# Editing a minibinder against an Actinoplanes cellulose binding domain-containing protein

Target sequence: MSLVPSPSPSPSLSLSPTETRSFESTAATPSRTTRPPARNVTGQYRVLESYGDSFIGEVLLTNTTGAPQSWRVTVVVPASVTGLRTSWLESLPQPRHSVSGRTHTWTSTVDLAARSTGQLRFHFEHDGGAVSPSSCTVDGASCR

Starting binder: NEEELLKKVKRFEEDPSNISEIIKMVKKLLKEKRMSEKRILKILGVNSIDAYYIFKFILKELQ

Predicted structure:
């Protein structure tokens, strides 16, 4: 006898307890890893040609997915890189470019087609020092 | 099409973002044999050293 109505009848309360507890089997709400990866455009950085005071480099973008993907490339150049003369995406619609300090960013304006590549190229000035980027990412993931 | 190339190169000096249009035009002129490699290099070299270096690179890649 509940001396007092135990107003929380343990088991049932349902529910509750139970009710709440009847949820054990629902614990399998997996936040399944999202099926598509967050980004699947990858980049590979390389220097294509060097001249005495400038070089042409490339980030080779690869979309390995079955769907068109937007992309954003960020390249932080070393201090020896003194300016960007120009850049282009080979034979594709051109991205938008912006720069802040030594950080250059190109953002797609038209998605990179499924299972295809893009050749993002740039003509940088340099003072004869290092030409490798301090950082290169595509959508936050490091270039190779 | 020499006049059109010259116009684009002079515009490139004011707005470098049109380099892709120059590359496209040069590739077309070479493919259609409407202009010699030497003539294109001269127009670029006289009017834009930056476009000249990019075109030399593109020529090397086309071979």
């Amino acid at each position: 006898m509940s001396l007092v109505p135990s107003p929380s009848p343990s088991p049932s309360l349902s529910l509750s307890p139970t009710e709440t507890r009847s949820f054990e089997s629902t614990a399998a709400t997996p936040s399944r890893t999202t099926r598509p990866p967050a980004r699947n455009v990858t980049g590979q950085y390389r220097v294509l040609e060097s001249y005495g005071d400038s070089f042409i480099g490339e980030v080779l973008l690869t979309n390995t997915t079955g769907a068109p993907q937007s992309w954003r490339v960020t390249v932080v150049v070393p201090a020896s890189v003194t300016g960007l003369r120009t850049s282009w995406l080979e034979s594709l619609p051109q991205p938008r470019h912006s720069v802040s300090g030594r950080t250059h960013t190109w953002t797609s304006t038209v998605d990179l087609a499924a299972r295809s590549t893009g050749q993002l190229r740039f003509h940088f000035e340099h003072d004869g020092g290092a030409v490798s980027p301090s950082s290169c990412t595509v959508d936050g993931a490091s270039c190779r | 099409n020499e006049e059109e190339l010259l116009k684009k190169v002079k515009r490139f000096e004011e707005d470098p973002s049109n380099i892709s249009e120059i590359i496209k035009m040069v590739k077309k002129l070479l493919k259609e044999k409407r202009m010699s490699e030497k003539r294109i290099l001269k127009i670029l070299g006289v009017n834009s050293i930056d476009a000249y270096y990019i075109f030399k690179f593109i020529l090397k890649e086309l071979q």

Every structure and binding outcome here comes from prediction, and none has been measured.

## Round 1: I23T

The starting binder is the first template, the design each variant must beat. Its Ile23, in helix 2, packs against target Trp88. True or false: I23T changes predicted binding very little.

Result: False; predicted binding deteriorates, and the model cannot place the binder reliably. Smaller, more polar threonine probably covers the tryptophan ring less well.

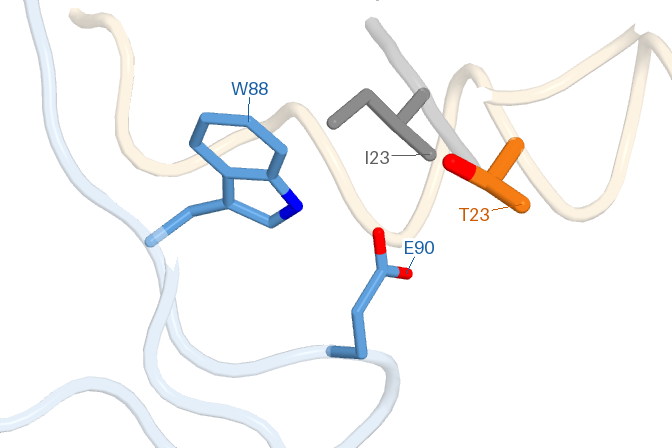
I23T beside target Trp88 and Glu90, with the old side chain gray, the new one orange and target residues blue. The close-ups each come from a single predicted structure, whose polar contacts are dashed; some don't hold up in repeat predictions, and the text doesn't count them.

## Round 2: P16A/I23T/D50Y/Y53E

Loop residue Pro16 makes a backbone hydrogen bond to target Thr86, and Ile23 meets target Trp88. In helix 4, Asp50 forms a salt bridge with target Arg85, while Tyr53 rests on target Tyr51 and His123. How should this variant rank in predicted binding?

Result: Far below the template, with no dependable pose. Several contacts are disturbed together, so no single edit can take the blame.

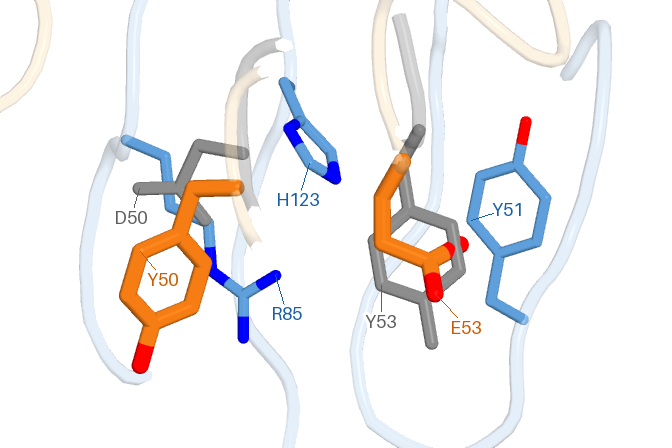
D50Y/Y53E overlaid on the template's pose, with target Tyr51, Arg85 and His123.

## Round 3: D50N

Asp50 both packs against target Arg85 and pairs with its charge. In the model, does D50N tighten or loosen the complex?

Result: It loosens the modelled complex greatly, leaving the binder's position uncertain. Asparagine is about the same size but neutral, which suggests the negative charge matters.

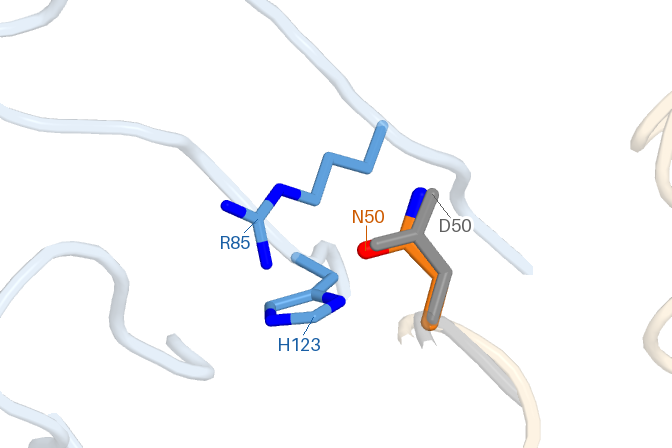
D50N overlaid on the template's pose, with target Arg85 and His123.

## Round 4: E61D

Glu61, in helix 4, forms a salt bridge with target Arg121. Is E61D predicted to make a better binder?

Result: Yes, and it becomes the template. Asp61 keeps the bridge, while the binder's Lys27 gains a hydrogen bond to target Ser91 and its Ile58 meets target Trp88. The shorter acid may let the helix sit more snugly.

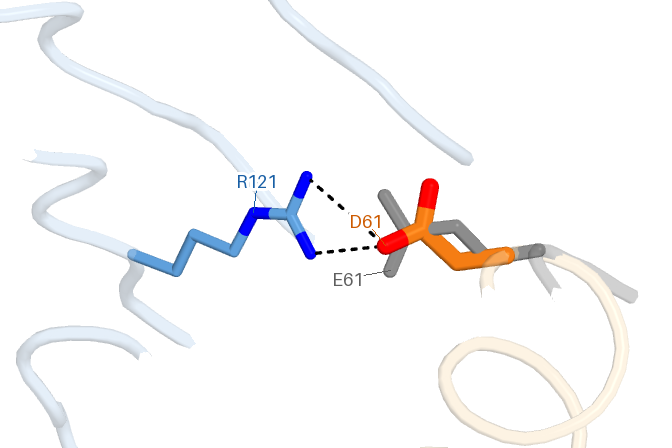
E61D beside target Arg121.

## Round 5: Y53Q

Tyr53 packs against target Tyr51 and makes a backbone hydrogen bond to it. Does Y53Q damage the modelled interface?

Result: Yes, binding is predicted to suffer. Gln53 keeps both contacts, packs on target His123 and hydrogen-bonds to target Ser54, Arg85 and His123, though Lys27 loses its bond to target Ser91. The contacts do not clearly explain the decline.

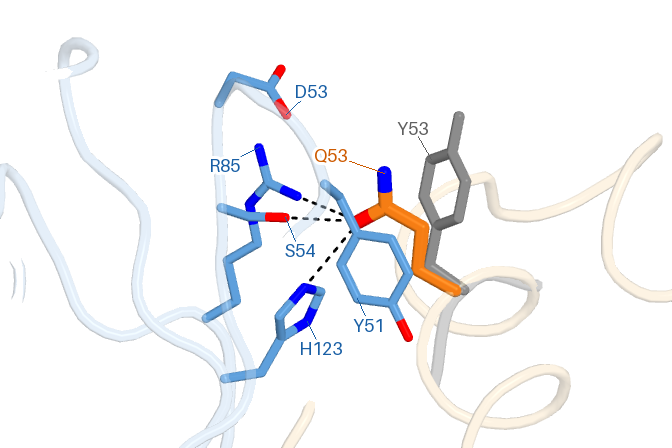
Y53Q among target Tyr51, Asp53, Ser54, Arg85 and His123.

## Round 6: P16V

Pro16 holds its loop to target Thr86 through a backbone hydrogen bond. Is predicted binding lower or higher after P16V?

Result: Much lower, and no trustworthy pose emerges. Valine could make the same backbone bond, so proline's contribution is probably the loop shape its ring enforces.

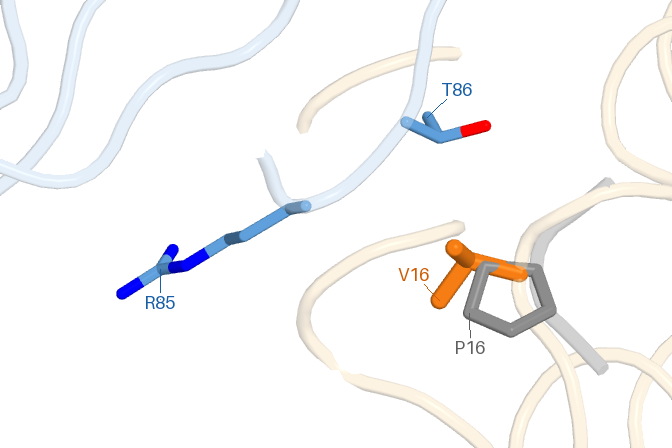
P16V overlaid on the template's pose, with target Arg85 and Thr86.

## Round 7: I19L

Ile19, in helix 2, lies against target Thr86 and Trp88. True or false: I19L changes predicted binding very little.

Result: False; predicted binding deteriorates sharply, and the placement becomes unreliable. Leucine is similarly hydrophobic but branches farther from the backbone, so this site seems to demand a particular shape.

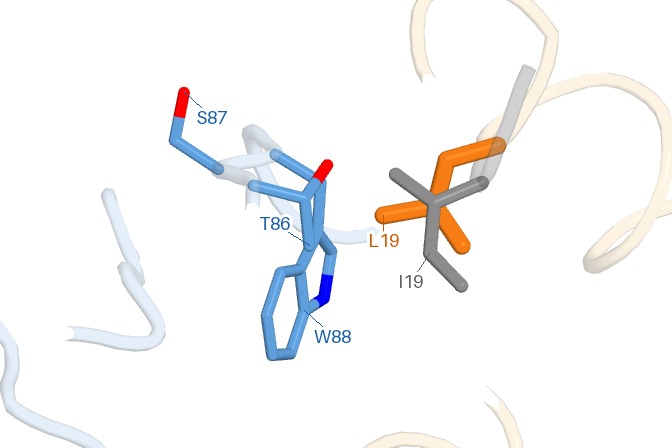
I19L beside target Thr86, Ser87 and Trp88.

## Round 8: K7E/S20P/I49K/Y53Q

Lys7 in helix 1 and Ile49 in helix 4 have no lasting target contact. Ser20, in helix 2, touches target Gln94, and Tyr53 rests on target Tyr51. Where should this variant rank in predicted binding?

Result: Above the template, which it replaces. Lys49 forms a salt bridge with target Asp53, and the binder's Gln53 hydrogen-bonds to target Asp53, Ser54 and His123. Pro20 still touches target Gln94, and Glu7 makes no steady contact. Since Y53Q alone was unfavorable, its companions evidently matter. Lys49 may complete a polar network, but its effect is not isolated.

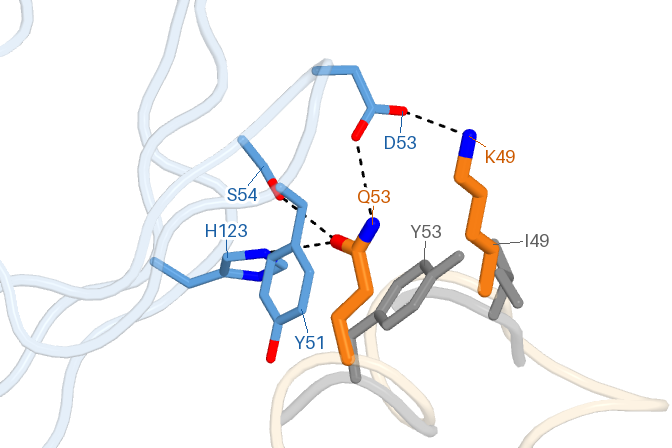
I49K/Y53Q among target Tyr51, Asp53, Ser54 and His123.

## Round 9: N1G/F57A

Asn1, at the binder's tip, has no regular target contact. Phe57, in helix 4, spreads across target Leu48, Glu49, Ile56 and Arg121. Does N1G/F57A tighten or loosen the modelled complex?

Result: It tightens the modelled complex, and both edits carry forward. Ala57 touches only target Ile56, and Gly1 stays clear. Asp61 gains a salt bridge to target Arg46, although it also nears the like-charged target Glu58. Removing the ring may let helix 4 settle better, but neither edit is tested alone.

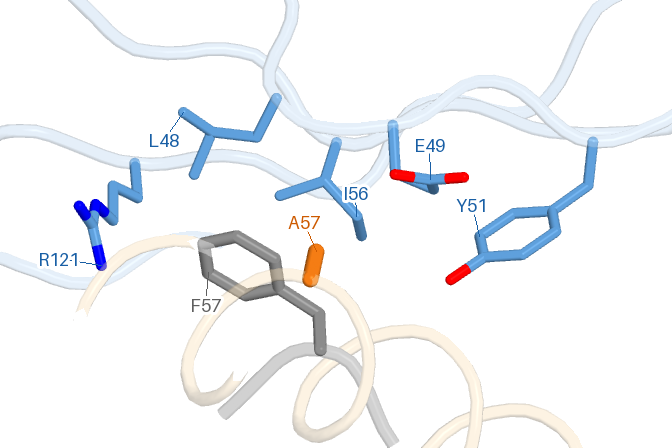
F57A facing target Leu48, Glu49, Tyr51, Ile56 and Arg121.

## Round 10: D50I

Asp50 now packs on target His123 as well as pairing with target Arg85. Is D50I predicted to make a better binder?

Result: No, a much worse one, which the model cannot dock with confidence. Isoleucine offers the arginine no opposite charge, the likely problem with asparagine too.

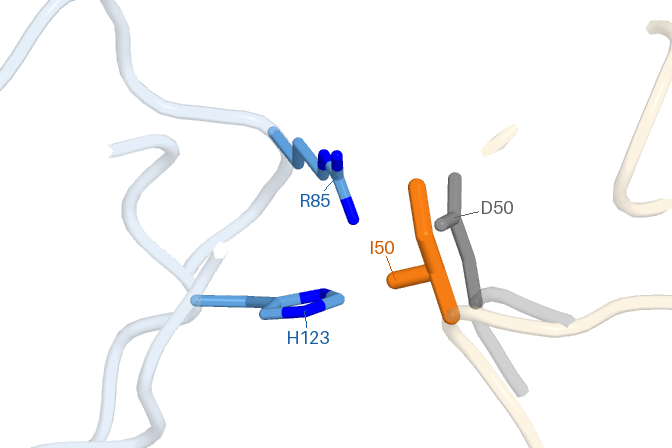
D50I overlaid on the template's pose, with target Arg85 and His123.

## Round 11: P20R/K49M

Pro20 touches target Gln94, and Lys49 pairs with target Asp53. Does P20R/K49M damage the modelled interface?

Result: Yes, predicted binding suffers badly, and the pose is in doubt. Methionine cannot form the salt bridge, and arginine replaces a compact ring with a long, charged chain. Either could be responsible.

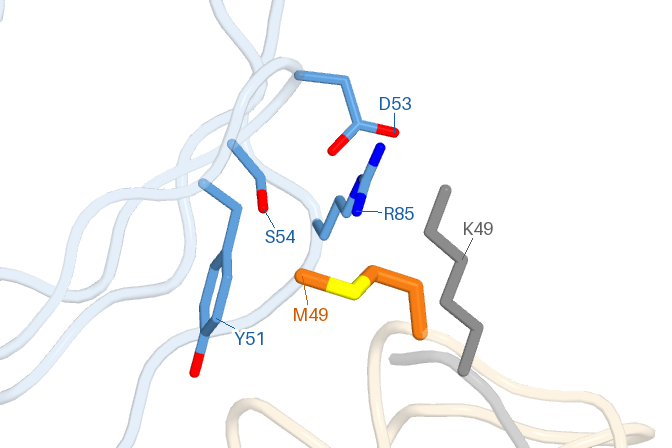
K49M overlaid on the template's pose, with target Tyr51, Asp53, Ser54 and Arg85.

## Round 12: L30I

Leu30, in helix 2, makes no consistent contact with the target. Is predicted binding lower or higher after L30I?

Result: Higher, so this becomes the template. Ile30 also stays off the target. Ile58 gains packing on target Arg121, while the salt bridges from Lys27 to target Glu90 and from Lys60 to target Glu49 disappear. The contacts leave the gain unexplained, though the helices may shift against each other.

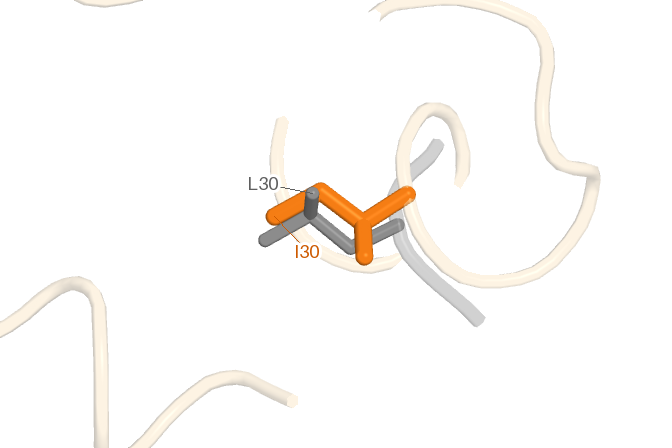
L30I, with no target residue near enough to be drawn.

## Round 13: I19Y/K56R/D61W/L62S

Ile19 packs on target Trp88, and Asp61 pairs with target Arg121. In helix 4, Lys56 grazes target Tyr51 and Leu62 grazes target Glu90. True or false: these edits change predicted binding very little.

Result: False; predicted binding falls steeply, with no convincing pose. Tyrosine may crowd a site where even leucine fares poorly, and tryptophan removes a charge pair, but the effects cannot be separated.

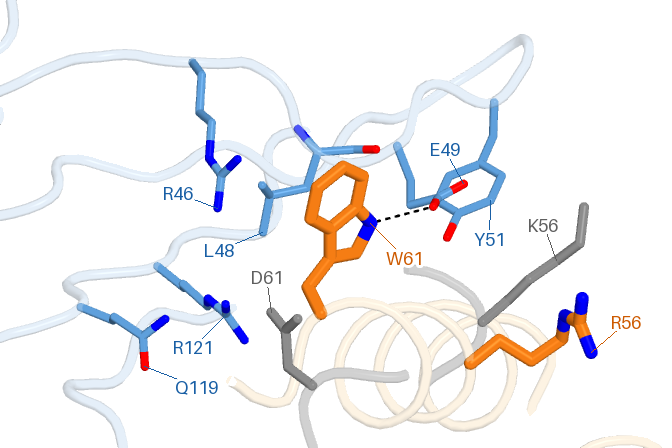
K56R/D61W near target Arg46, Leu48, Glu49, Tyr51, Gln119 and Arg121.

## Round 14: Q53Y

The binder's Gln53 packs on target Tyr51 and His123 and hydrogen-bonds to target Asp53, Ser54 and His123. How should Q53Y rank in predicted binding?

Result: Below the template. Tyr53 keeps only the packing and backbone bond with target Tyr51. Tyrosine is favored in round 5 and glutamine here, so the preference appears to depend on the surroundings, perhaps on Lys49 and the bond to target Asp53.

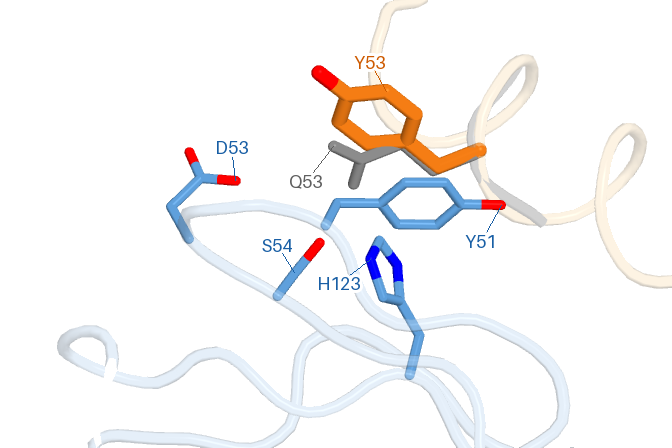
Q53Y among target Tyr51, Asp53, Ser54 and His123.

## Round 15: P16R/I23A/Q53Y/K56H

Pro16 bonds to target Thr86, Ile23 covers target Trp88, Gln53 bonds into the polar patch around target Ser54, and Lys56 brushes target Tyr51. Do these edits tighten or loosen the modelled complex?

Result: They loosen it greatly in the model. Arg16 touches target Thr86 without the backbone bond, Ala23 no longer reaches target Trp88, and Tyr53 lacks glutamine's side-chain hydrogen bonds. His56 packs on target Glu49. The losses probably add up.

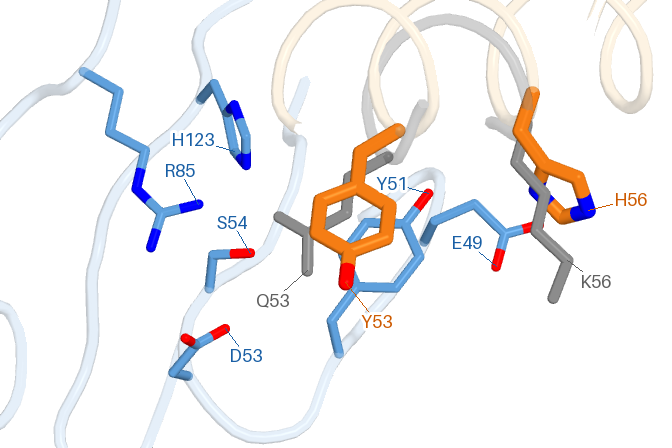
Q53Y/K56H near target Glu49, Tyr51, Asp53, Ser54, Arg85 and His123.

## Round 16: P16A

Pro16 supplies the backbone hydrogen bond to target Thr86. Is P16A, on its own, predicted to make a better binder?

Result: No, a far worse one. Ala16 only skims target Arg85 and Thr86, and the bond is gone. New salt bridges elsewhere do not compensate. With small alanine and branched valine both unfavorable, proline's rigidity looks like the useful property.

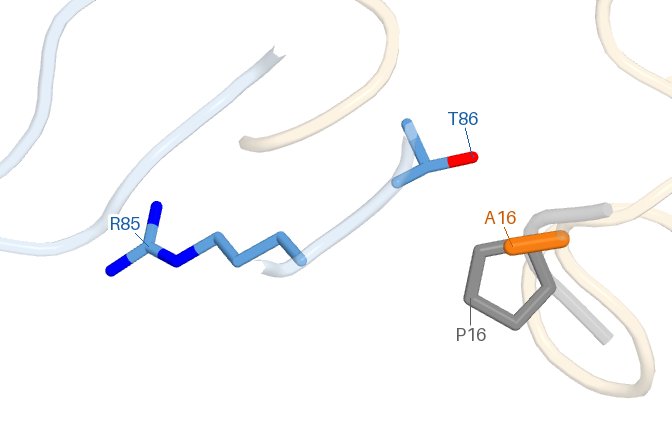
P16A beside target Arg85 and Thr86.

## Round 17: D50E

Asp50 packs on target Arg85 and His123 and pairs with the arginine. Does D50E damage the modelled interface?

Result: Yes, predicted binding suffers. Glu50 keeps all these contacts, but Ile58 loses its packing on target Arg121, and extra salt bridges elsewhere do not make up the difference. The longer acid may nudge helix 4 out of position.

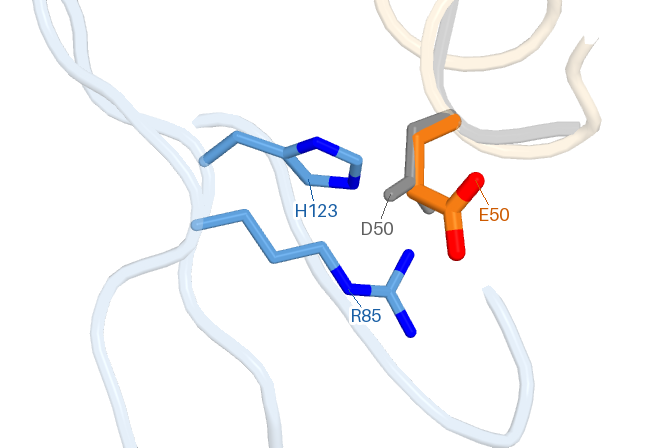
D50E beside target Arg85 and His123.

## Round 18: D50F

The template's Asp50 combines a salt bridge to target Arg85 with packing on that residue and target His123. Is predicted binding lower or higher after D50F?

Result: Much lower. Phe50 preserves the packing but not the bridge. Every neutral replacement here brings a large predicted loss, and glutamate a smaller one, suggesting that charge matters most and length next.

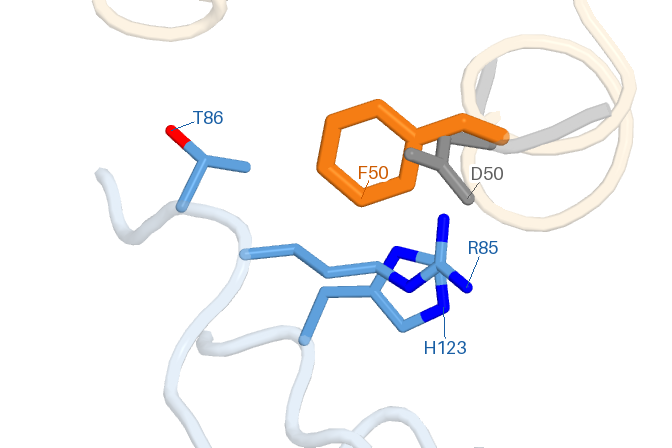
D50F beside target Arg85, Thr86 and His123.

## What this target wants from a binder

The best design comes from round 12 and carries N1G/K7E/S20P/L30I/I49K/Y53Q/F57A/E61D. It is predicted to bind far better than the starting binder, with a confidently modelled interface.

Final binder: GEEELLEKVKRFEEDPSNIPEIIKMVKKLIKEKRMSEKRILKILGVNSKDAYQIFKAILKDLQ

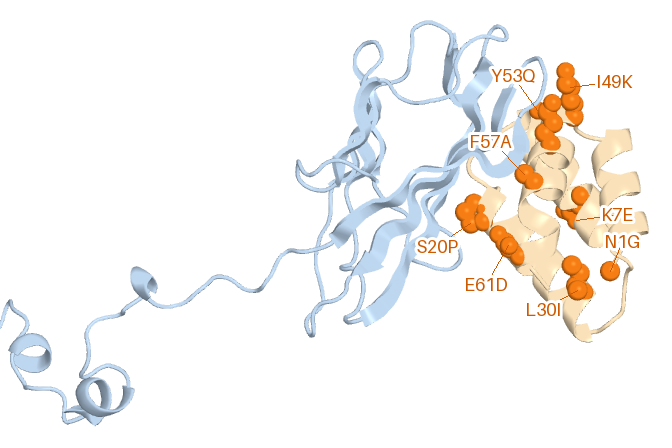
The final complex, with the target pale blue, the binder pale orange and side chains that differ from the start as orange spheres.

Along the loop and helix 2, the predictions favor close-fitting, nonpolar shapes: proline at binder position 16 against target Thr86, and isoleucines at 19 and 23 against target Trp88. Ile54 and Ile58 meet the same tryptophan from helix 4, though neither is edited.

Along helix 4, they favor short acids facing arginines, with Asp50 on target Arg85 and Asp61 on target Arg121. They also favor the binder's Gln53 bonding to target Asp53, Ser54 and His123, at least in a design with Lys49 beside it. Lys49, Pro20 and the small Ala57 all belong to improved designs, without individual proof of benefit.

The predictions argue against replacing Pro16, reshaping Ile19, making position 23 smaller and more polar, or neutralizing or lengthening Asp50. They also caution against judging a design by added contacts alone, since several variants gain hydrogen bonds or salt bridges and still rank lower.